A histidine on one of the target's helices marks this binding site: side chains from the binder's strand, a loop and its first helix all gather around it. The target is a macro domain-containing protein from Bacillales, and the binder is a 92-residue minibinder.

Target sequence: MIKTVDGNILEASEDIICHQVNCKGVMGAGLAKQIKSKYPNVHKEYKQLCTEHGDDLLSSVQLITTNDGKTIANLFAQTGYGRTRKQTDYDALRSCFQHLKDTVTQSPEEKNQTSIAIPYGIGCGLAGGDWTIVEDMIEEVLSDCEVTVYRFR

Starting binder sequence: DDANDETTTIINPNSPDFPNQILFASVVLELERGDREARRLLRRIRRVVADGRIDERELDRFERGFMRLLGVSRREAQAVVRLIRQEARRNQ

Modelled complex:
């Protein structure tokens, strides 16, 4: 089930907080900068991974558990960054969502299904994606998952 | 006391280990959300990976723990142990 709420995703009650990242190891703006501030080790691990793998990370997901019980999911759906061109790779973003689905549905029993928070406008804004496309992708790939889209007004 | 331990997993479709990476990430998430025994098992795994010390008896205990606590098959548990061993070797 997918629902949209107004709220700060960094205060989400869901188990996984997602955001889109580049392959260059930079969390310099927007939600990524806020995640760097709140979870410095997430940035450290992300930067180390980018140093080791570079653009080969496109379409990958990095999951980092934190001391407060949250898991941050870094979705590698763009290689670079900047505002002069669209950076979001839709095929990569779809793959990242598919990896999340496969991970949280490995043990479907029970209903202890791991829940996912996604920021409204993921892949859009500075990265240049079209929310209509991304929203349809979320519905298509993650409809069987417990997903909350957080819209920060 | 290991209150600040964090676990990192990667799911890379270009990796030859890709299917097992998804399984490993799932195991980590389930242990993190589990009871005290499950979280203790996860802490022991983190320590083995961080220290890079391969103790096959400890790895056998992990395999049995995955089967008992998570209900995964022996084949699945063995696949996860193989990735743990691989990560520990990278840190030797």
């Amino acid at each position: 089930m997918i629902k949209t709420v107004d709220g700060n995703i960094l205060e989400a009650s869901e188990d996984i907080i997602c955001h889109q990242v580049n392959c260059k190891g930079v969390m310099g703006a927007g939600l990524a900068k806020q995640i760097k501030s709140k979870y410095p080790n997430v940035h450290k691990e992300y930067k180390q991974l980018c140093t080791e793998h570079g653009d080969d990370l496109l379409s990958s997901v990095q999951l980092i558990t934190t001391n407060d019980g949250k898991t941050i999911a870094n979705l590698f759906a763009q290689t670079g960054y900047g505002r002069t061109r669209k950076q979001t790779d839709y095929d990569a973003l779809r793959s990242c969502f598919q990896h999340l689905k496969d991970t949280v549905t490995q043990s479907p029993e029970e209903k202890n299904q791991t829940s996912i928070a996604i920021p409204y406008g993921i892949g859009c804004g500075l990265a240049g994606g079209d929310w209509t496309i991304v929203e349809d992708m979320i519905e298509e790939v993650l409809s069987d998952c417990e997903v909350t889209v957080y819209r920060f007004r | 006391d290991d209150a600040n331990d964090e676990t990192t997993t990667i799911i890379n479709p270009n990796s030859p280990d890709f299917p097992n990476q998804i399984l490993f990430a799932s195991v980590v998430l389930e242990l993190e959300r589990g009871d005290r025994e499950a979280r203790r098992l996860l802490r022991r795994i983190r320590r083995v990976v961080a220290d890079g010390r391969i103790d096959e008896r400890e790895l056998d205990r992990f395999e049995r723990g995955f089967m008992r606590l998570l209900g995964v098959s022996r084949r699945e548990a063995q696949a996860v142990v193989r990735l743990i061993r691989q990560e520990a070797r990278r840190n030797q």

The histidine is H99. Nearby, binder residues 7 to 11 pair backbone to backbone with target V61, L63 and T65. All the complexes here are computed, and every outcome is a prediction rather than a measurement. Each candidate is compared with the parent sequence, the best design up to that point.

## Candidate 1: N4F

Should N4F be adopted, the target is expected to be held about as tightly. Neither asparagine nor phenylalanine at this binder loop position makes lasting contact, so the ring probably finds nothing to cover. The parent keeps N4.

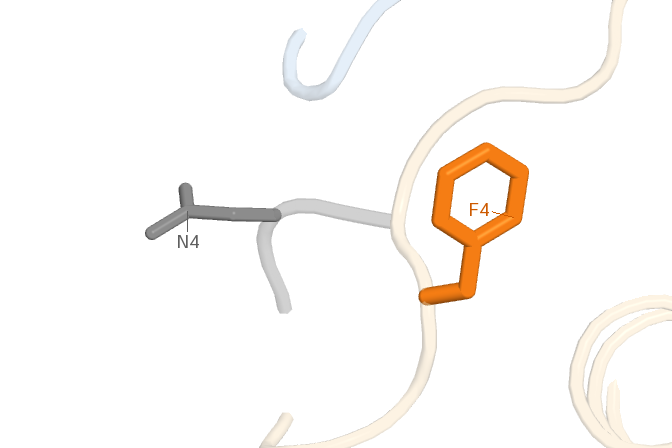
N4F, with the old binder laid onto the new pose: old side chain gray, new orange, and no target residue (blue in other close-ups) near enough to draw. Each close-up shows one of several predicted models, with close polar atoms joined by dashes; the text counts only contacts that most of the models share.

## Candidate 2: T7S, I22T, E30Q

Modeling suggests that, upon T7S, I22T and E30Q, the binder loses affinity. S7 preserves the strand pairing with target T65. In the first helix, the smaller T22 still meets target D102 but loses Q106, while Q30 gives up the hydrogen bond to target S107. A looser helix may be responsible, but the changes are not separated, and none is kept.

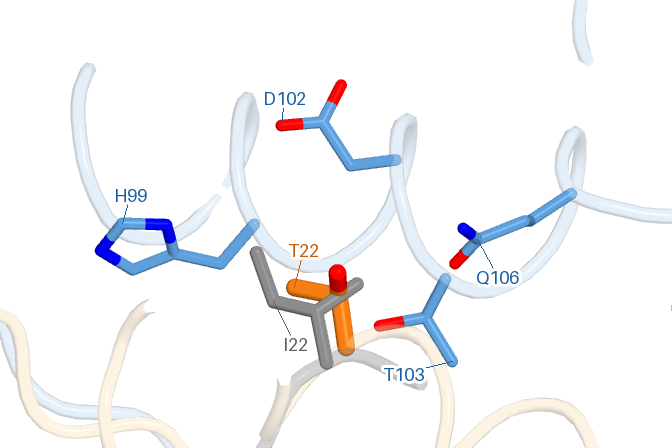
I22T beside target H99, D102, T103 and Q106.

## Candidate 3: E6M

In simulations of the complex, the E6M variant is predicted to bind more favorably than the parent sequence. In the loop before the binder's strand, glutamate hydrogen-bonds to target N41 and rests against T65 and T66. Methionine forgoes that bond and lies against N41, I64 and T66. Its flexible, nonpolar chain plausibly suits I64 better than a charged one. Binder T8 also gains a hydrogen bond to target E45, although T7 and R46 each lose one to target T65. M6 is carried forward.

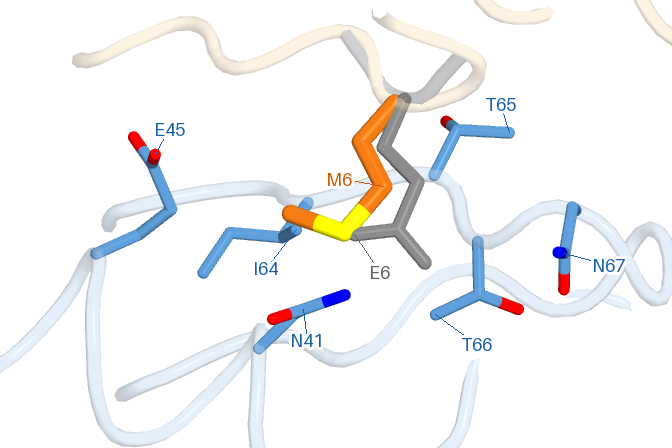
E6M among target N41, E45, I64, T65, T66 and N67.

## Candidate 4: L70K

Should L70K be adopted, the target is predicted to be held more weakly. Leucine, in the binder's third helix, only grazes target P108 and E109. Lysine leans on E109 and adds a backbone-mediated hydrogen bond with target S107. These gains do not explain the loss; leucine may instead support the binder's own fold. L70 stays.

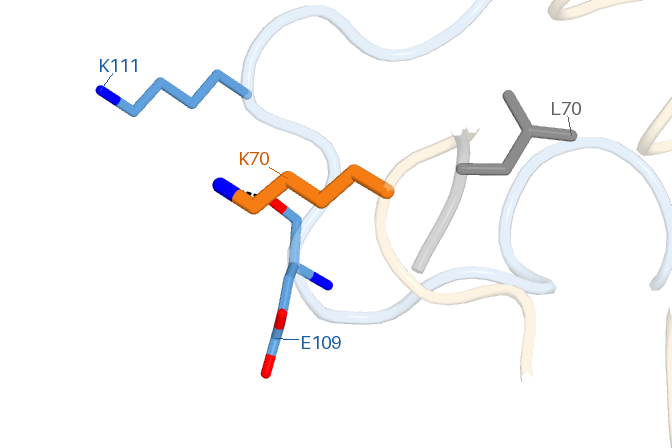
L70K near target E109 and K111.

## Candidate 5: E30R

Modeling suggests that, upon E30R, the binder roughly retains its affinity. In the current parent, this first-helix glutamate merely brushes target S107 and P108. Arginine hydrogen-bonds to S107 and forms a salt bridge with target E110. However, binder M6 slips from target N41 and I64, perhaps offsetting the gain. The parent is unchanged.

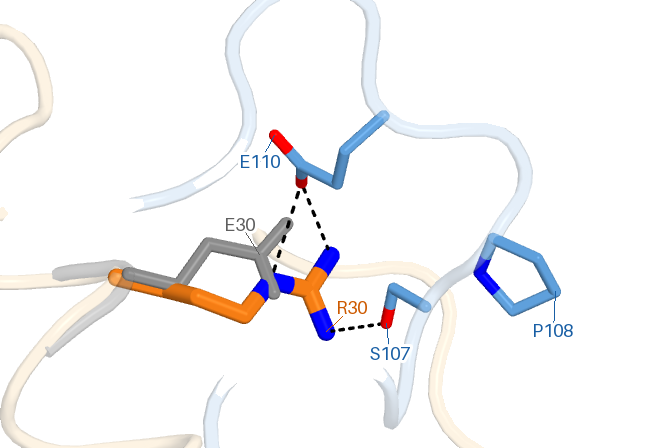
E30R with target S107, P108 and E110.

## Candidate 6: D5E

In simulations, the D5E variant is predicted to bind about as favorably as the parent sequence. The loop aspartate skims target N67, and glutamate skims both T65 and N67. The same charge on a longer chain finds no firm partner, and D5 remains.

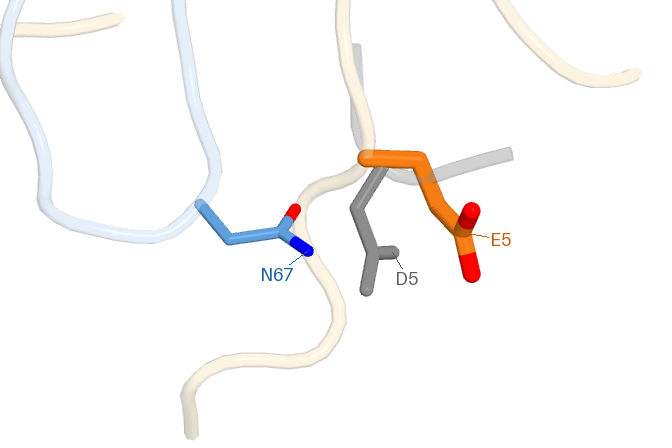
D5E beside target N67.

## Candidate 7: N12E, L23F, S26V

Should N12E, L23F and S26V be adopted, the predicted hold on the target is far weaker. In the parent, loop residue N12 rests on target S60, helix residues L23 and S26 lie by target Q106, and S26 hydrogen-bonds to the backbone of target T103. Valine has no hydroxyl for such a bond, but the variant cannot be placed reliably, so the cause is uncertain. All three are dropped.

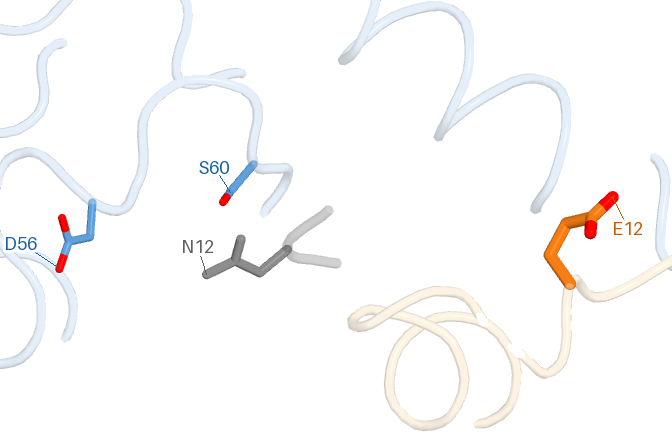
N12E near target D56 and S60, with the variant laid onto the parent's pose.

## Candidate 8: I10V, R57E, L70F

Modeling suggests that, upon I10V, R57E and L70F, the binder loses much of its affinity. The shortened strand residue V10 still meets target L49. In the third helix, position 57 stays clear of the target and F70 settles against target P108. Binder T8 loses its hydrogen bond to target E45, but these modest shifts hardly explain so large a fall. The parent stands.

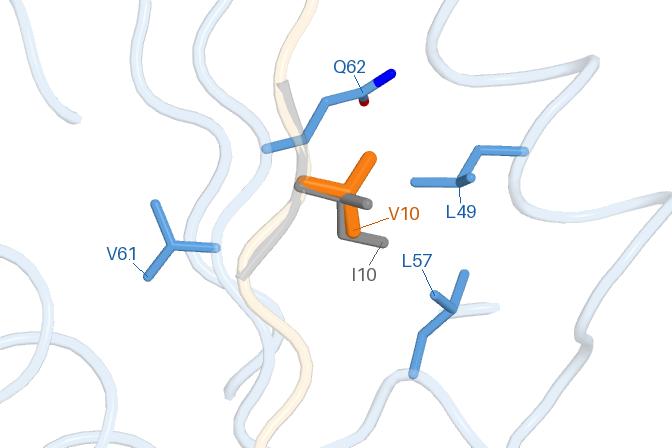
I10V among target L49, L57, V61 and Q62.

## Candidate 9: R33T

In simulations, the R33T variant is predicted to bind far less favorably than the parent sequence. From the first helix, arginine forms a salt bridge with target D15 and hydrogen-bonds to target T114 and the N112 backbone. The variant has no dependable modeled position; short, branched threonine probably cannot reach these partners. R33 is retained.

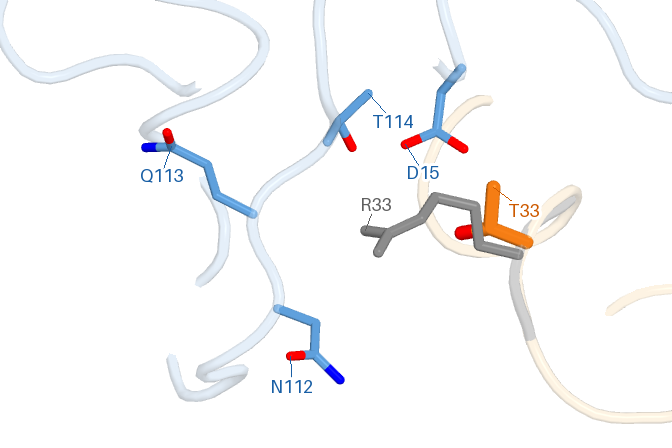
R33T by target D15, N112, Q113 and T114, with the variant laid onto the parent's pose.

## Candidate 10: L70H

Should L70H be adopted, the target is expected to be held far more weakly. Histidine trades leucine's glancing contacts with target P108 and E109 for a backbone-mediated hydrogen bond with S107. As with lysine, the interface offers no clear explanation, and the binder's third helix may simply need leucine's shape and nonpolar character. The change is discarded.

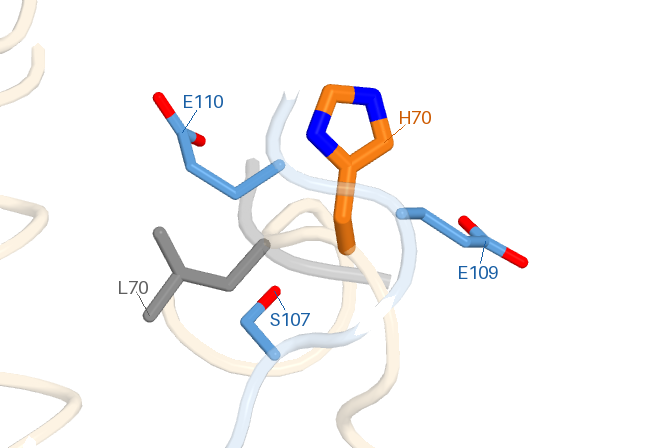
L70H near target S107, E109 and E110.

## Candidate 11: I11T, F18H, L29E

Modeling suggests that, upon I11T, F18H and L29E, affinity falls sharply. In the parent, strand residue I11 and helix residue F18 both lie against target H99, while binder L29 covers target I16 and T71. Each replacement is more polar, and burying glutamate beside I16 would probably be costly. The variant's placement is unreliable, however, and no single change can be blamed. None is adopted.

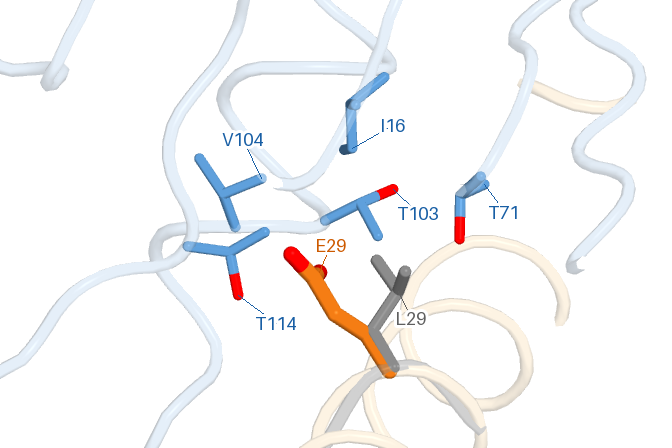
L29E among target I16, T71, T103, V104 and T114, with the variant laid onto the parent's pose.

## Candidate 12: T7L, T9V, E30R

In simulations, the variant with T7L, T9V and E30R is predicted to bind more favorably than the parent sequence. L7 and V9 keep the threonines' backbone pairing with target T65 and L63, and L7 adds a backbone hydrogen bond to T65. Nonpolar side chains may suit this stretch, with valine preserving the branched shape that strands favor.

R30 replaces glutamate's faint contacts with a hydrogen bond to target S107 and a salt bridge to E110. Since E30R alone makes little difference, the gain presumably requires one or both strand changes, possibly together with the arginine. All three are carried forward.

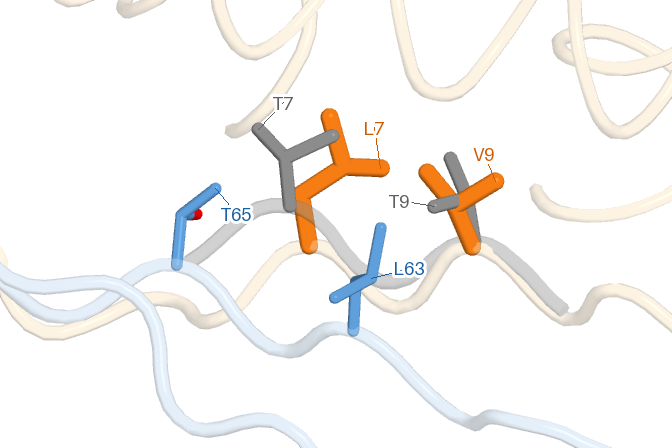
T7L and T9V alongside target L63 and T65.

## Candidate 13: L23Y

Should L23Y be adopted, the target is predicted to be held more weakly. Tyrosine in the first helix presses against target Q106, which leucine scarcely reaches. Farther along, binder L29 loses target T114 and binder E32 loses target G69, suggesting that the bulky ring unsettles the helix. L23 stays.

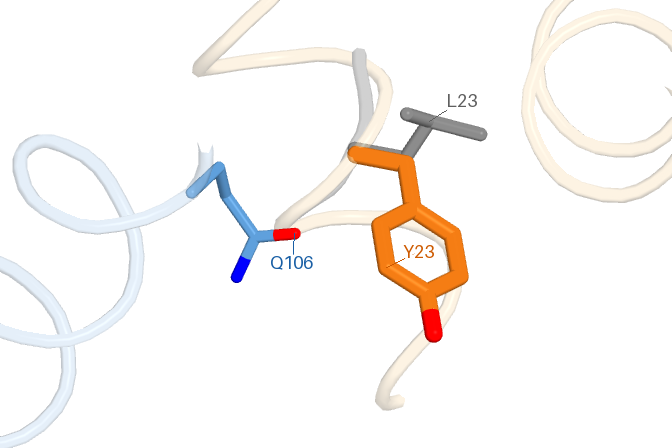
L23Y beside target Q106.

## Candidate 14: V9W, F18L, R33A

Modeling suggests that, upon V9W, F18L and R33A, the binder loses a great deal of affinity. W9 keeps the strand pairing and adds contact with target L63 and T65, and L18 still meets target H99. Alanine, though, abandons arginine's links to target D15, N112 and T114, while binder T8 and I10 lose target Q62. Both the missing polar links and a crowded strand could contribute. The set is rejected.

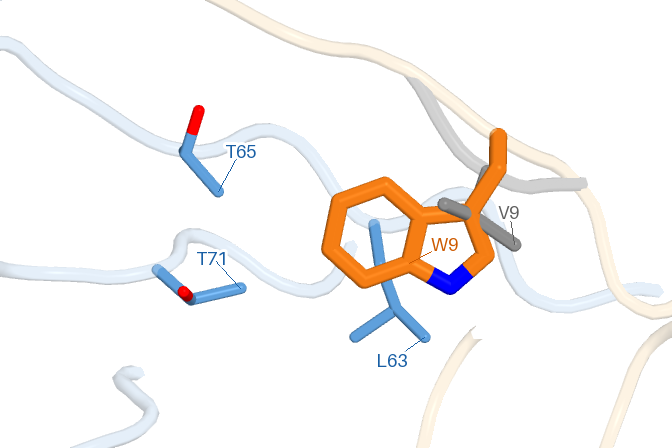
V9W with target L63, T65 and T71.

## Candidate 15: M6Q, L7F, I10V

In simulations, the variant with M6Q, L7F and I10V is predicted to bind less favorably than the parent sequence. Methionine spans target N41, E45, I64 and T66, whereas glutamine meets only N41. F7 stays paired with target T65 but loses the additional hydrogen bond, and V10 keeps target L49 but not Q62. Thinner coverage along the strand is a likely shared cause, and none of the changes is kept.

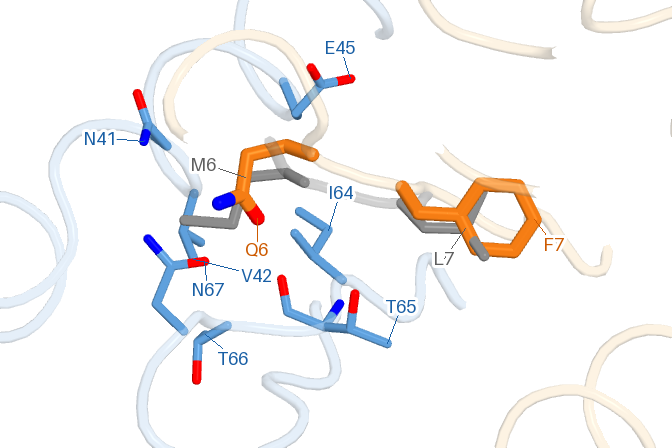
M6Q and L7F among target N41, V42, E45, I64, T65, T66 and N67.

## Candidate 16: R33N

Should R33N be adopted, the target is expected to be held about as tightly. Asparagine loses the salt bridge and the bond to the target's N112 backbone, but hydrogen-bonds to target D15 and T114. Set beside threonine's result in an earlier parent, this suggests that engaging these polar partners matters more than positive charge. The parent keeps R33.

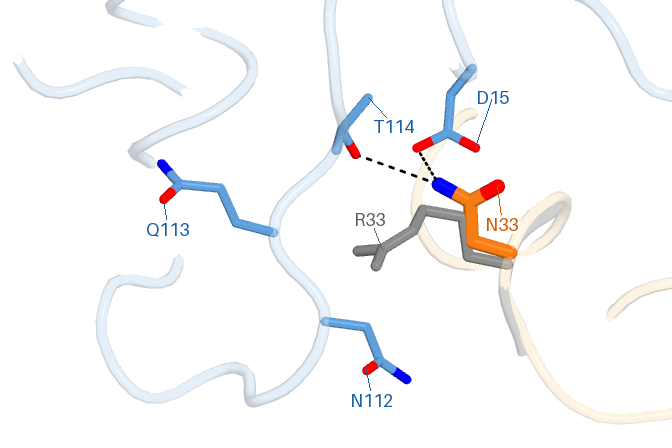
R33N with target D15, N112, Q113 and T114.

## Candidate 17: A25G

Modeling suggests that, upon A25G, the binder keeps about the same affinity. Alanine's methyl group, in the first helix, rests on target T103; glycine makes only marginal contact there and at L63. Binder I11 gains contact with target L63, which may compensate. A25 remains.

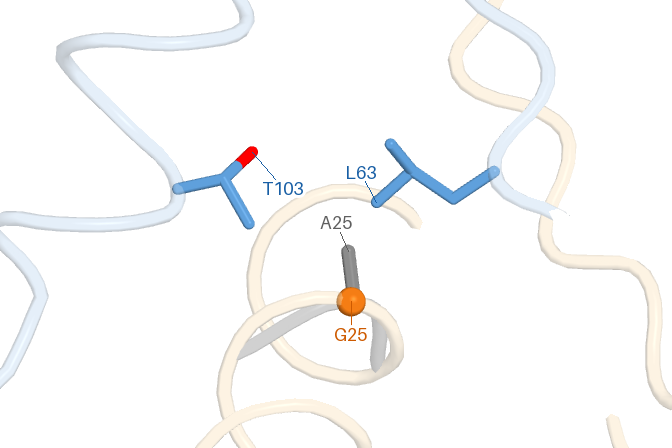
A25G near target L63 and T103.

## Candidate 18: R46T

In simulations, the R46T variant is predicted to bind about as favorably as the parent sequence. Arginine reaches from the binder's second helix to hydrogen-bond with target T65, while threonine makes no persistent contact. That bond therefore appears dispensable. The parent is left as it is.

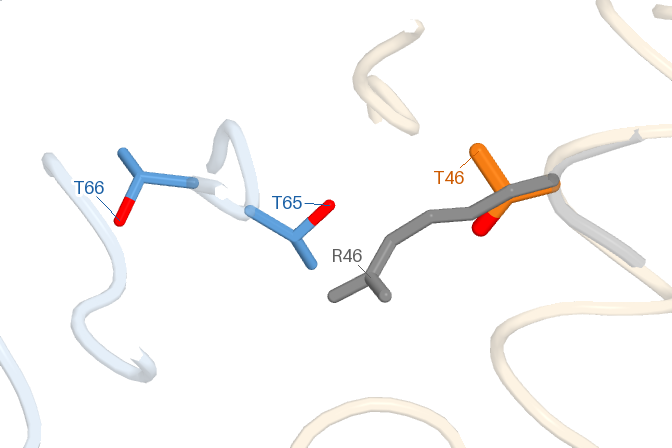
R46T near target T65 and T66.

## What the target asks of a binder

The best design overall is candidate 12, which carries E6M, T7L, T9V and E30R. It is predicted to bind far better than the starting sequence, and its interface is modeled with confidence.

Final binder sequence: DDANDMLTVIINPNSPDFPNQILFASVVLRLERGDREARRLLRRIRRVVADGRIDERELDRFERGFMRLLGVSRREAQAVVRLIRQEARRNQ

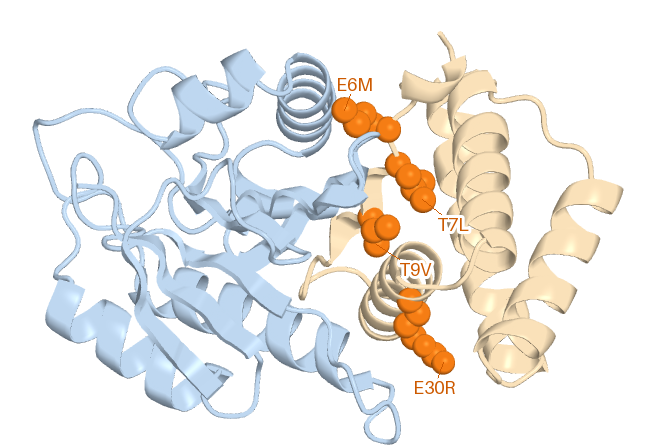
The whole final complex, with the target pale blue, the binder pale orange, and the side chains that differ from the start as orange spheres.

The predictions favor a binder strand paired with target V61, L63 and T65, preceded by a flexible nonpolar residue at position 6 that reaches target I64. Leucine at 7 and valine at 9 are favored in combination with arginine at 30, which faces target S107 and E110.

They also favor keeping hydrophobic side chains at binder positions 10, 11, 18, 22 and 29, against target L49, H99, Q106 and I16, although that evidence comes from grouped changes. Position 33 calls for a polar side chain that engages target D15 and T114, as arginine and asparagine do.

The changes to avoid are threonine at 33, tyrosine at 23, and lysine or histidine in place of L70. Positions 4, 5, 25 and 46 tolerate the substitutions tried, with no predicted gain.